The target is the gammaproteobacterial esterase YqiA: MQKILLSLHGYHSSPGSLKARLMSSYLAEHFPEISFLCPQLPCQPEKMWTLIESVFEQYKGAEIAVMGSSLGGYLAANASEQYGVKVVLINPAVLPYCLLQQYTGMQTHPYTQESYRIDENYLQQLRKLAVKELSDRQKYWVLLQKKDEVLNYQEAFDKFQGCKITCEEGGDHSFIGFERFLPDIIKFLF

The starting binder is a 64-residue miniprotein: MKPRVIEYVVLDDDGNAMTLKLLITKDDEVYPIVDEPMSEEYLKKYLRYVRKFVKNNGYSYGSQ

Predicted complex (target, then binder):
Amino acid sequence: MQKILLSLHGYHSSPGSLKARLMSSYLAEHFPEISFLCPQLPCQPEKMWTLIESVFEQYKGAEIAVMGSSLGGYLAANASEQYGVKVVLINPAVLPYCLLQQYTGMQTHPYTQESYRIDENYLQQLRKLAVKELSDRQKYWVLLQKKDEVLNYQEAFDKFQGCKITCEEGGDHSFIGFERFLPDIIKFLF
Amino acid sequence: MKPRVIEYVVLDDDGNAMTLKLLITKDDEVYPIVDEPMSEEYLKKYLRYVRKFVKNNGYSYGSQ
């Protein structure tokens, strides 16, 4: 049976992120039987979700697990609820529509150079993807660093109570020292 | 039509081979996938060639 790790990057980020490179290198060296997939997420939340659905449809029958950072964590939580897969959430966003509301207006994606607008429709697309209730807390491992300067770690800590949580003093939004967790993440997911 | 993943080989400006890995949705929207370590500088180049592929082959890029 094919094993796939789907990696979801954050807002205005890319598959070139350090966390994605660290995990893909680790899998290539230690678990070549696990395929790494990190799509470049599109700008519109509906299209982000369509992409994720398409991955699950294309690889139907595979053992798929998800890791997601920031906005990618928000999406990964929804994937866990919709498909019953294990997920690792790294400094995940919980209320991204509240955060991004302050950035309404025209945006340019730094990697794809696409222009798009954050407006009420954009925020509503995000709201539709929110996980309201966790159906199986054993599917989740949440990694938090309290000094995250972008997100309030307490929001994720409260939402994911009862799940496996690693909550470190210090750190930042990028999750300093992520490489320490690579073996344990794979053991949890597969 | 079901979603599918294809690989397409192009030559970059320096004549080096570059393999584009692409998820194509049932609506013929193209999303680039990375399955190996790729620096942010190389990724930006990679995405330019994905956009060229999309334009030249009549697909839609997923952000349209």

The binder's third strand pairs with the target backbone at C38 and Q40. Its first two strands meet the target helix running from K47 to Y59, and its own helix and tail lie against target loops around P15 and Y111. All structures and binding outcomes here are computer predictions, not measurements. Each design is compared with its parent, the best design up to that point.

## Design 1

Q: What do K2H and R4L do to the starting binder?

A: They are predicted to weaken binding sharply. Binder K2 and R4 only graze target E57 and Q58, yet the variant cannot be placed reliably. Such slight contacts do not explain the loss.

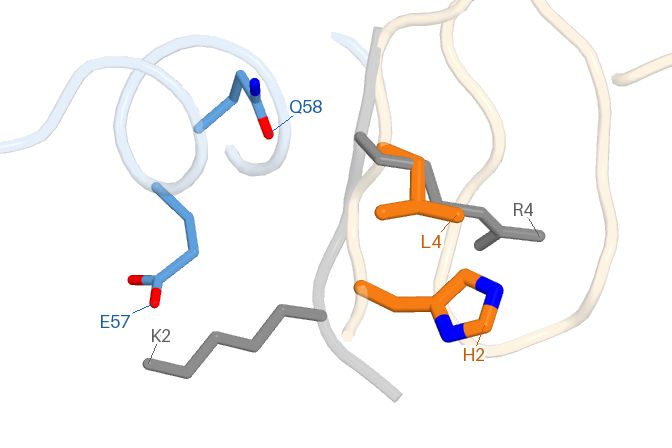
K2H and R4L beside target E57 and Q58, with old side chains gray, new ones orange and target residues blue. These views use one predicted model apiece and draw its polar contacts as dashes; the discussion ignores those that don't recur across predictions.

## Design 2

Q: How do P37A, E40I, G62S and S63D fare together?

A: Predicted affinity decreases steeply, and no dependable binding mode emerges. In the parent, P37 rests on target S24 and S25, while E40 and S63 hydrogen-bond to target Y111 and E114. Isoleucine cannot form that bond, and aspartate may repel E114, but neither change is tested alone.

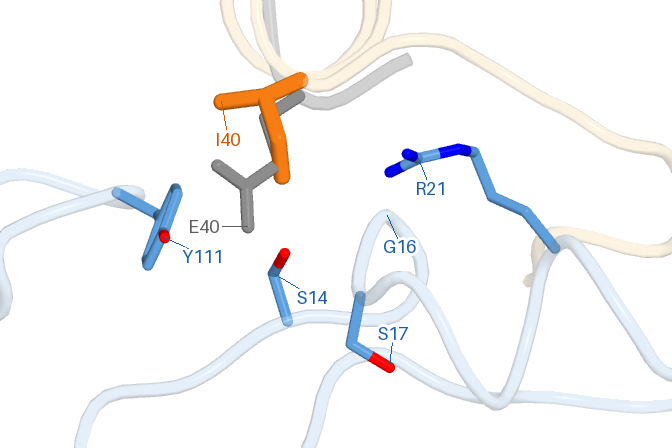
E40I near target S14, G16 and Y111.

## Design 3

Q: What about R4M by itself?

A: The calculation disfavors it. Methionine brushes target Q58 just as arginine does, so the contacts offer no explanation. Arginine's charge may matter near acidic target E57.

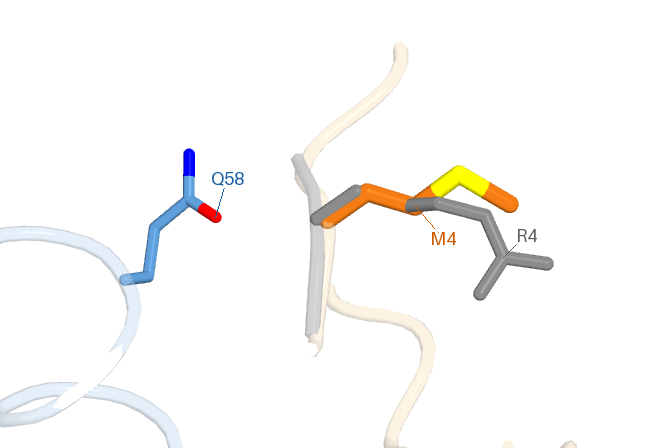
R4M beside target Q58.

## Design 4

Q: What follows from I33L, E36D, K44E and L47V?

A: The set is predicted to destabilize the complex greatly, leaving its arrangement uncertain. Parent I33 covers target L37 and P39, while K44 and L47 lean on target Y111. Leucine branches differently from isoleucine, valine shortens the reach from position 47, and K44E reverses a charge; any could contribute.

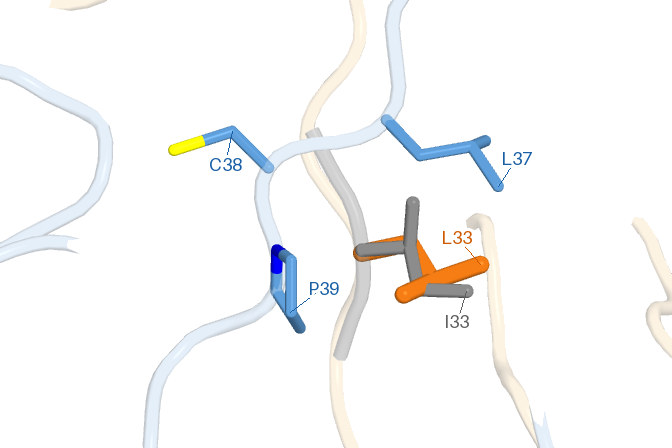
I33L with target L37, C38 and P39.

## Design 5

Q: And P32A, P37I, E40F and Y61E?

A: They are strongly disfavored by the calculation, with no trustworthy placement. The parent's prolines, against target Q40 and S24, may hold the backbone in a useful shape. Phenylalanine also cannot keep the hydrogen bond to target Y111, and E61 would bring like charge toward target E114.

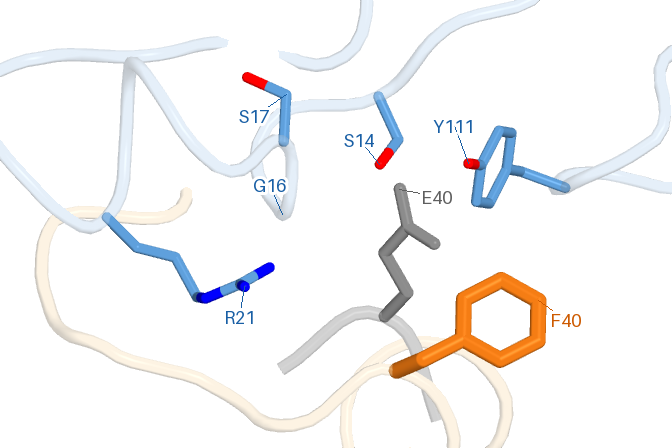
E40F near target G16, R21 and Y111.

## Design 6

Q: Where do R4K, K21N, V34I and S63N lead?

A: Predicted affinity decreases markedly, and the docking becomes unreliable. Parent V34 touches target P15 and pairs with the C38 backbone, while S63 bonds to target E114. Most of these changes look conservative, and the culprit is unclear.

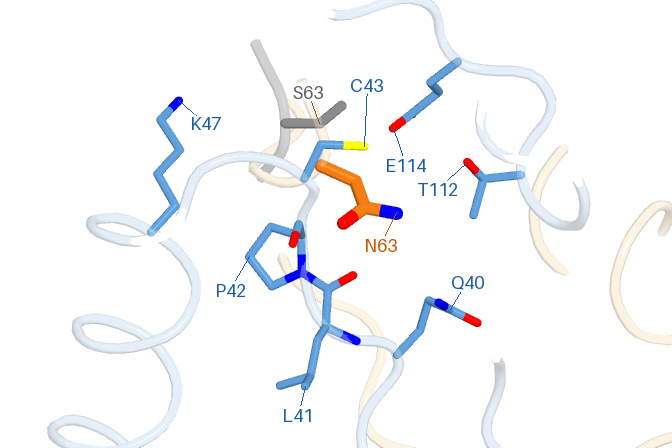
S63N among target Q40, P42, T112 and E114.

## Design 7

Q: What comes of V5I with S63L?

A: The pair is predicted to strengthen binding greatly, and this design becomes the parent. I5 keeps valine's contacts with target Q58 and Y59. L63 trades serine's hydrogen bond for packing against target Q40, P42, T112 and E114, plausibly burying more surface.

Binder K26 also engages target T50 and S54 and forms a salt bridge with E53, while binder L47 leaves target Q40 and binder Y61 leaves E114. Neither change can claim the gain alone.

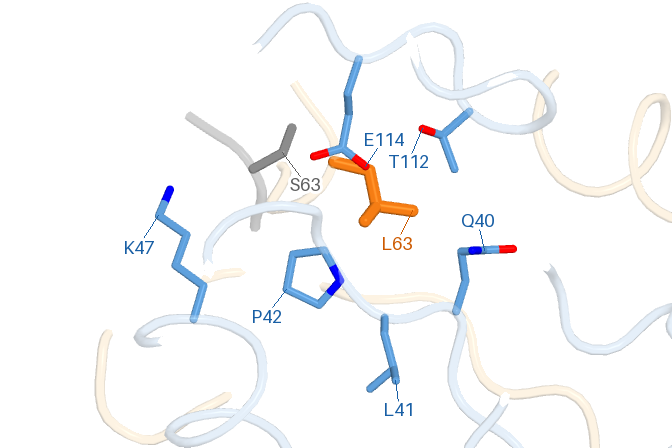
S63L among target Q40, P42, T112 and E114.

## Design 8

Q: How does the parent respond to K44I and G62N?

A: Predicted affinity decreases substantially. I44 still meets target Y111, and N62 reaches target K47, but binder K26 loses its hold on the target helix. Replacing flexible glycine may shift the tail and, with it, the binder's seating.

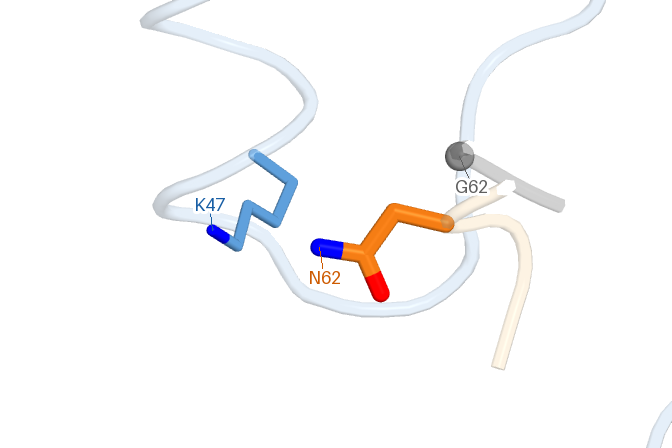
G62N beside target K47.

## Design 9

Q: What is the effect of Y31T and L63Y?

A: They are predicted to destabilize the complex severely. T31 keeps target L51 but exchanges P42 for P39, and binder L23 slips off L51. Y63 holds none of leucine's contacts consistently, suggesting that an aromatic ring fits this spot poorly.

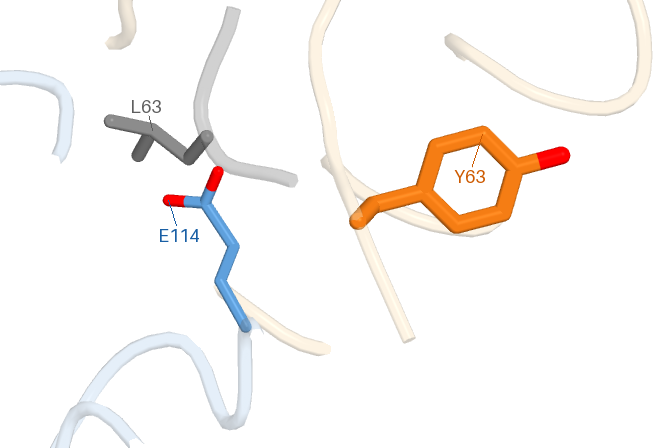
L63Y near target E114, with the old binder superimposed on the new pose.

## Design 10

Q: How about R4N, E29D, E36Q and S39V?

A: The calculation disfavors them heavily. D29 preserves the salt bridge to target K47, N4 and Q36 remain peripheral, and V39 settles against target R21. However, binder R51 loses its hydrogen bond to the target T112 backbone, and L63 leaves target E114. A new local contact need not improve the whole.

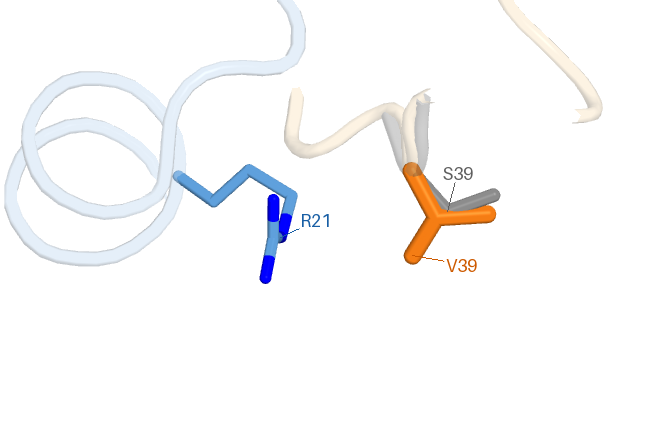
S39V beside target R21.

## Design 11

Q: What happens with I5N and L23H?

A: They are predicted to weaken binding drastically, and no convincing complex forms. Parent I5 lies against target Q58 and Y59, and L23 against target L51. Polar replacements probably suit this largely hydrophobic patch badly and may disturb the binder's own sheet.

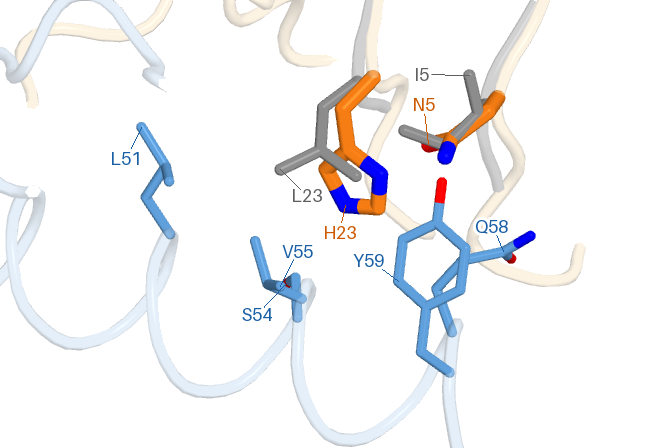
I5N and L23H near target L51, Q58 and Y59, with the variant superimposed on the earlier pose.

## Design 12

Q: Does D28G alone make a difference?

A: Predicted affinity increases, and the change is carried forward. Neither residue holds a contact with the target, but binder T25 now rests on target L51. Glycine may ease the turn into the third strand, letting its neighbors sit closer.

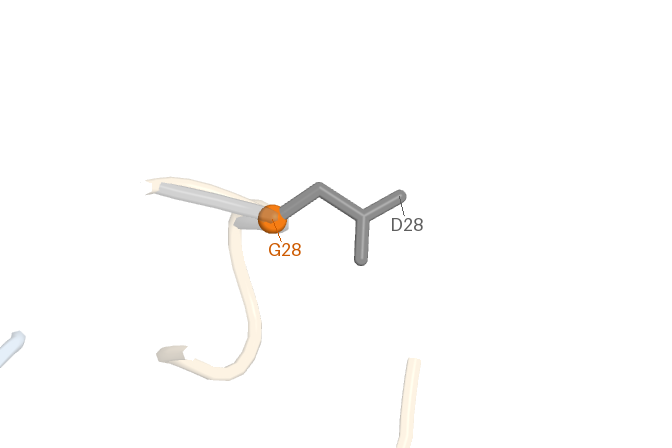
D28G, with no target residue near enough to show.

## Design 13

Q: What do I5V, E40K, L47M and L63I bring?

A: They are strongly disfavored, and the binder's position becomes uncertain. The changes reverse a charge beside target Y111 and reshape side chains facing target Y59, T112 and P42. Isoleucine may fit differently from leucine at 63, but its effect is not isolated.

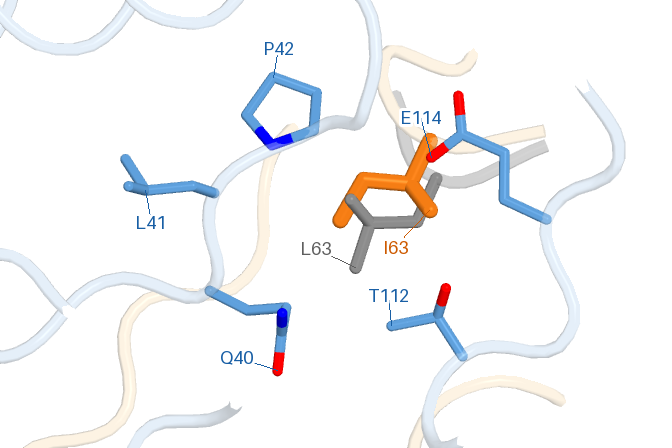
L63I among target Q40, P42, T112 and E114.

## Design 14

Q: And I5V, L23K, L43I and L63S?

A: Predicted affinity decreases sharply, without a credible docked structure. The set undoes both changes of design 7, puts a charge where L23 meets target L51, and alters the branching of L43 beside target S14 and P15. Poorer hydrophobic packing is a likely cause.

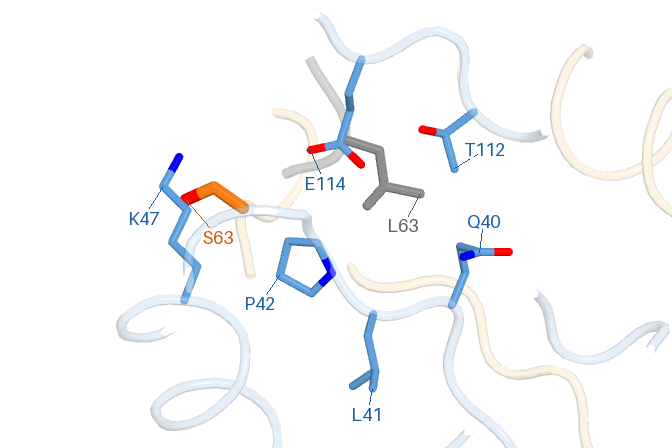
L63S near target Q40, P42 and T112, with the variant superimposed on the earlier pose.

## Design 15

Q: What results from Y8E, E29D, I33V and E40Q?

A: They are predicted to stabilize the complex, giving a new parent. Position 8 stays off the interface, D29 keeps the salt bridge to target K47, and V33 still covers target L37 and P39. Binder Q40 stays against target Y111 but hydrogen-bonds to S14 instead.

Binder Q64 gains a backbone bond with target S115, while binder L43, K44 and L63 release target S14, Y111 and E114, respectively. The credit is shared: E29D also appears in the disfavored design 10.

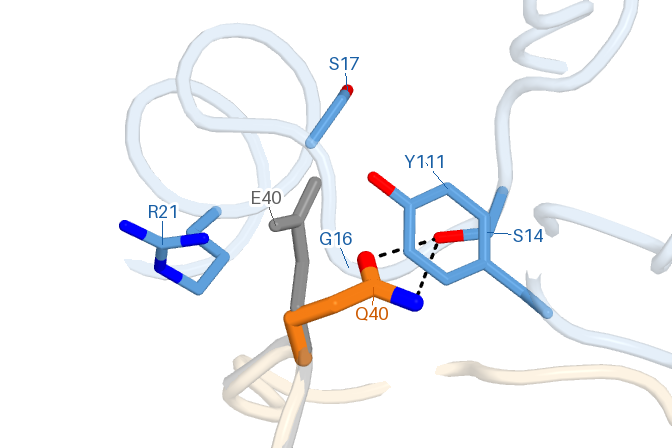
E40Q near target S14, G16 and Y111.

## Design 16

Q: What does P32K do on its own?

A: It is predicted to weaken binding greatly, leaving no reliable placement. Parent P32 nestles against target Q40 and accepts a backbone hydrogen bond from it. Lysine could accept that bond too, so proline's ring and rigidity probably matter, consistent with design 5.

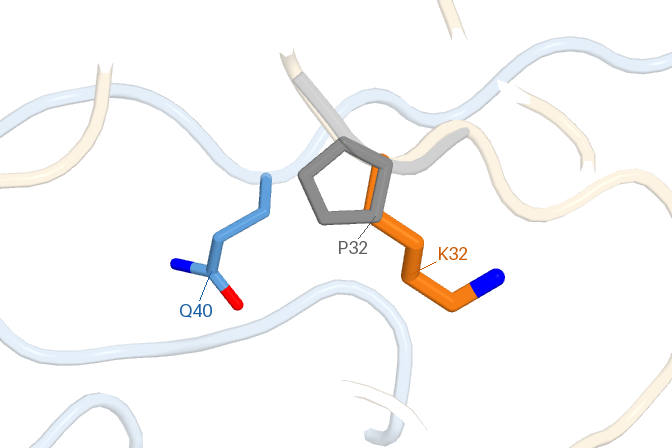
P32K beside target Q40.

## Design 17

Q: How do D29Q and V34Y fare?

A: Predicted affinity decreases by a wide margin. Neutral Q29 loses the salt bridge and only skims target K47. Y34 keeps its contacts with target P15 and C38, and binder Q40 gains a bond to target Y111, but binder P37 and L43 lose target S25 and P15. Lost charge, added bulk or both may be responsible.

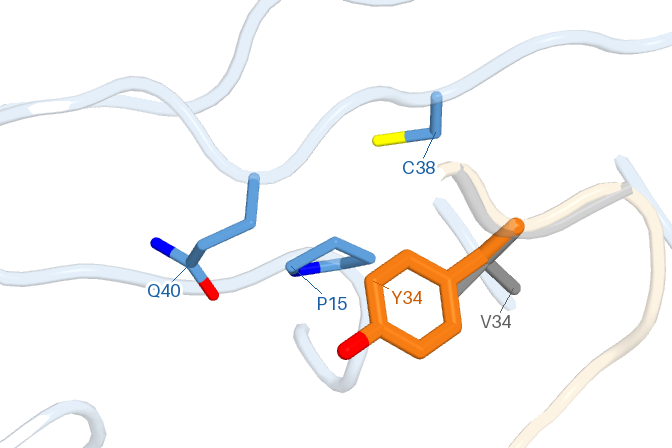
V34Y with target P15, C38 and Q40.

## What the target wants

The best design overall is design 15, predicted to bind far more strongly than the start, with a confidently modelled interface. It carries V5I, Y8E, D28G, E29D, I33V, E40Q and S63L.

Its sequence is: MKPRIIEEVVLDDDGNAMTLKLLITKDGDVYPVVDEPMSQEYLKKYLRYVRKFVKNNGYSYGLQ

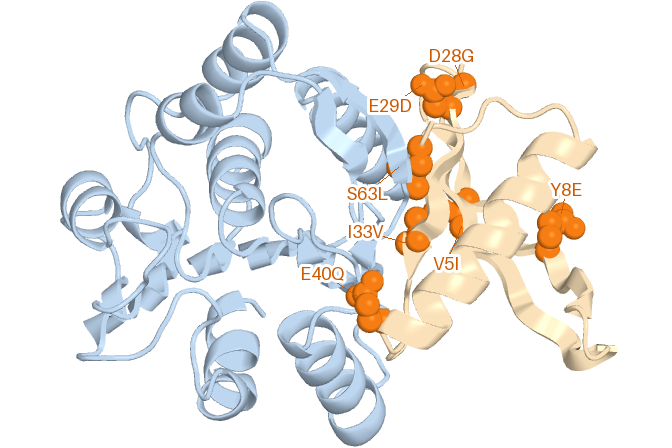
The final complex, target pale blue and binder pale orange, with side chains that differ from the start as orange spheres.

The predictions favor a binder strand paired with target C38 and Q40, with proline at binder position 32 and compact hydrophobic residues at 33 and 34. Along the target helix, they favor nonpolar packing from I5, L23 and Y31, an acid at 29 for target K47, and K26 for target E53. Glycine at 28 helps, apparently indirectly.

At the target loops, the preferred design has leucines at binder positions 43, 47 and 63, and glutamine at 40 bonding to target S14.

The calculations argue against replacing binder P32 or R4. Less certainly, because those changes come in groups, they discourage polar residues at 5 and 23, aromatic bulk at 34 or 63, and loss of the negative charge at 29.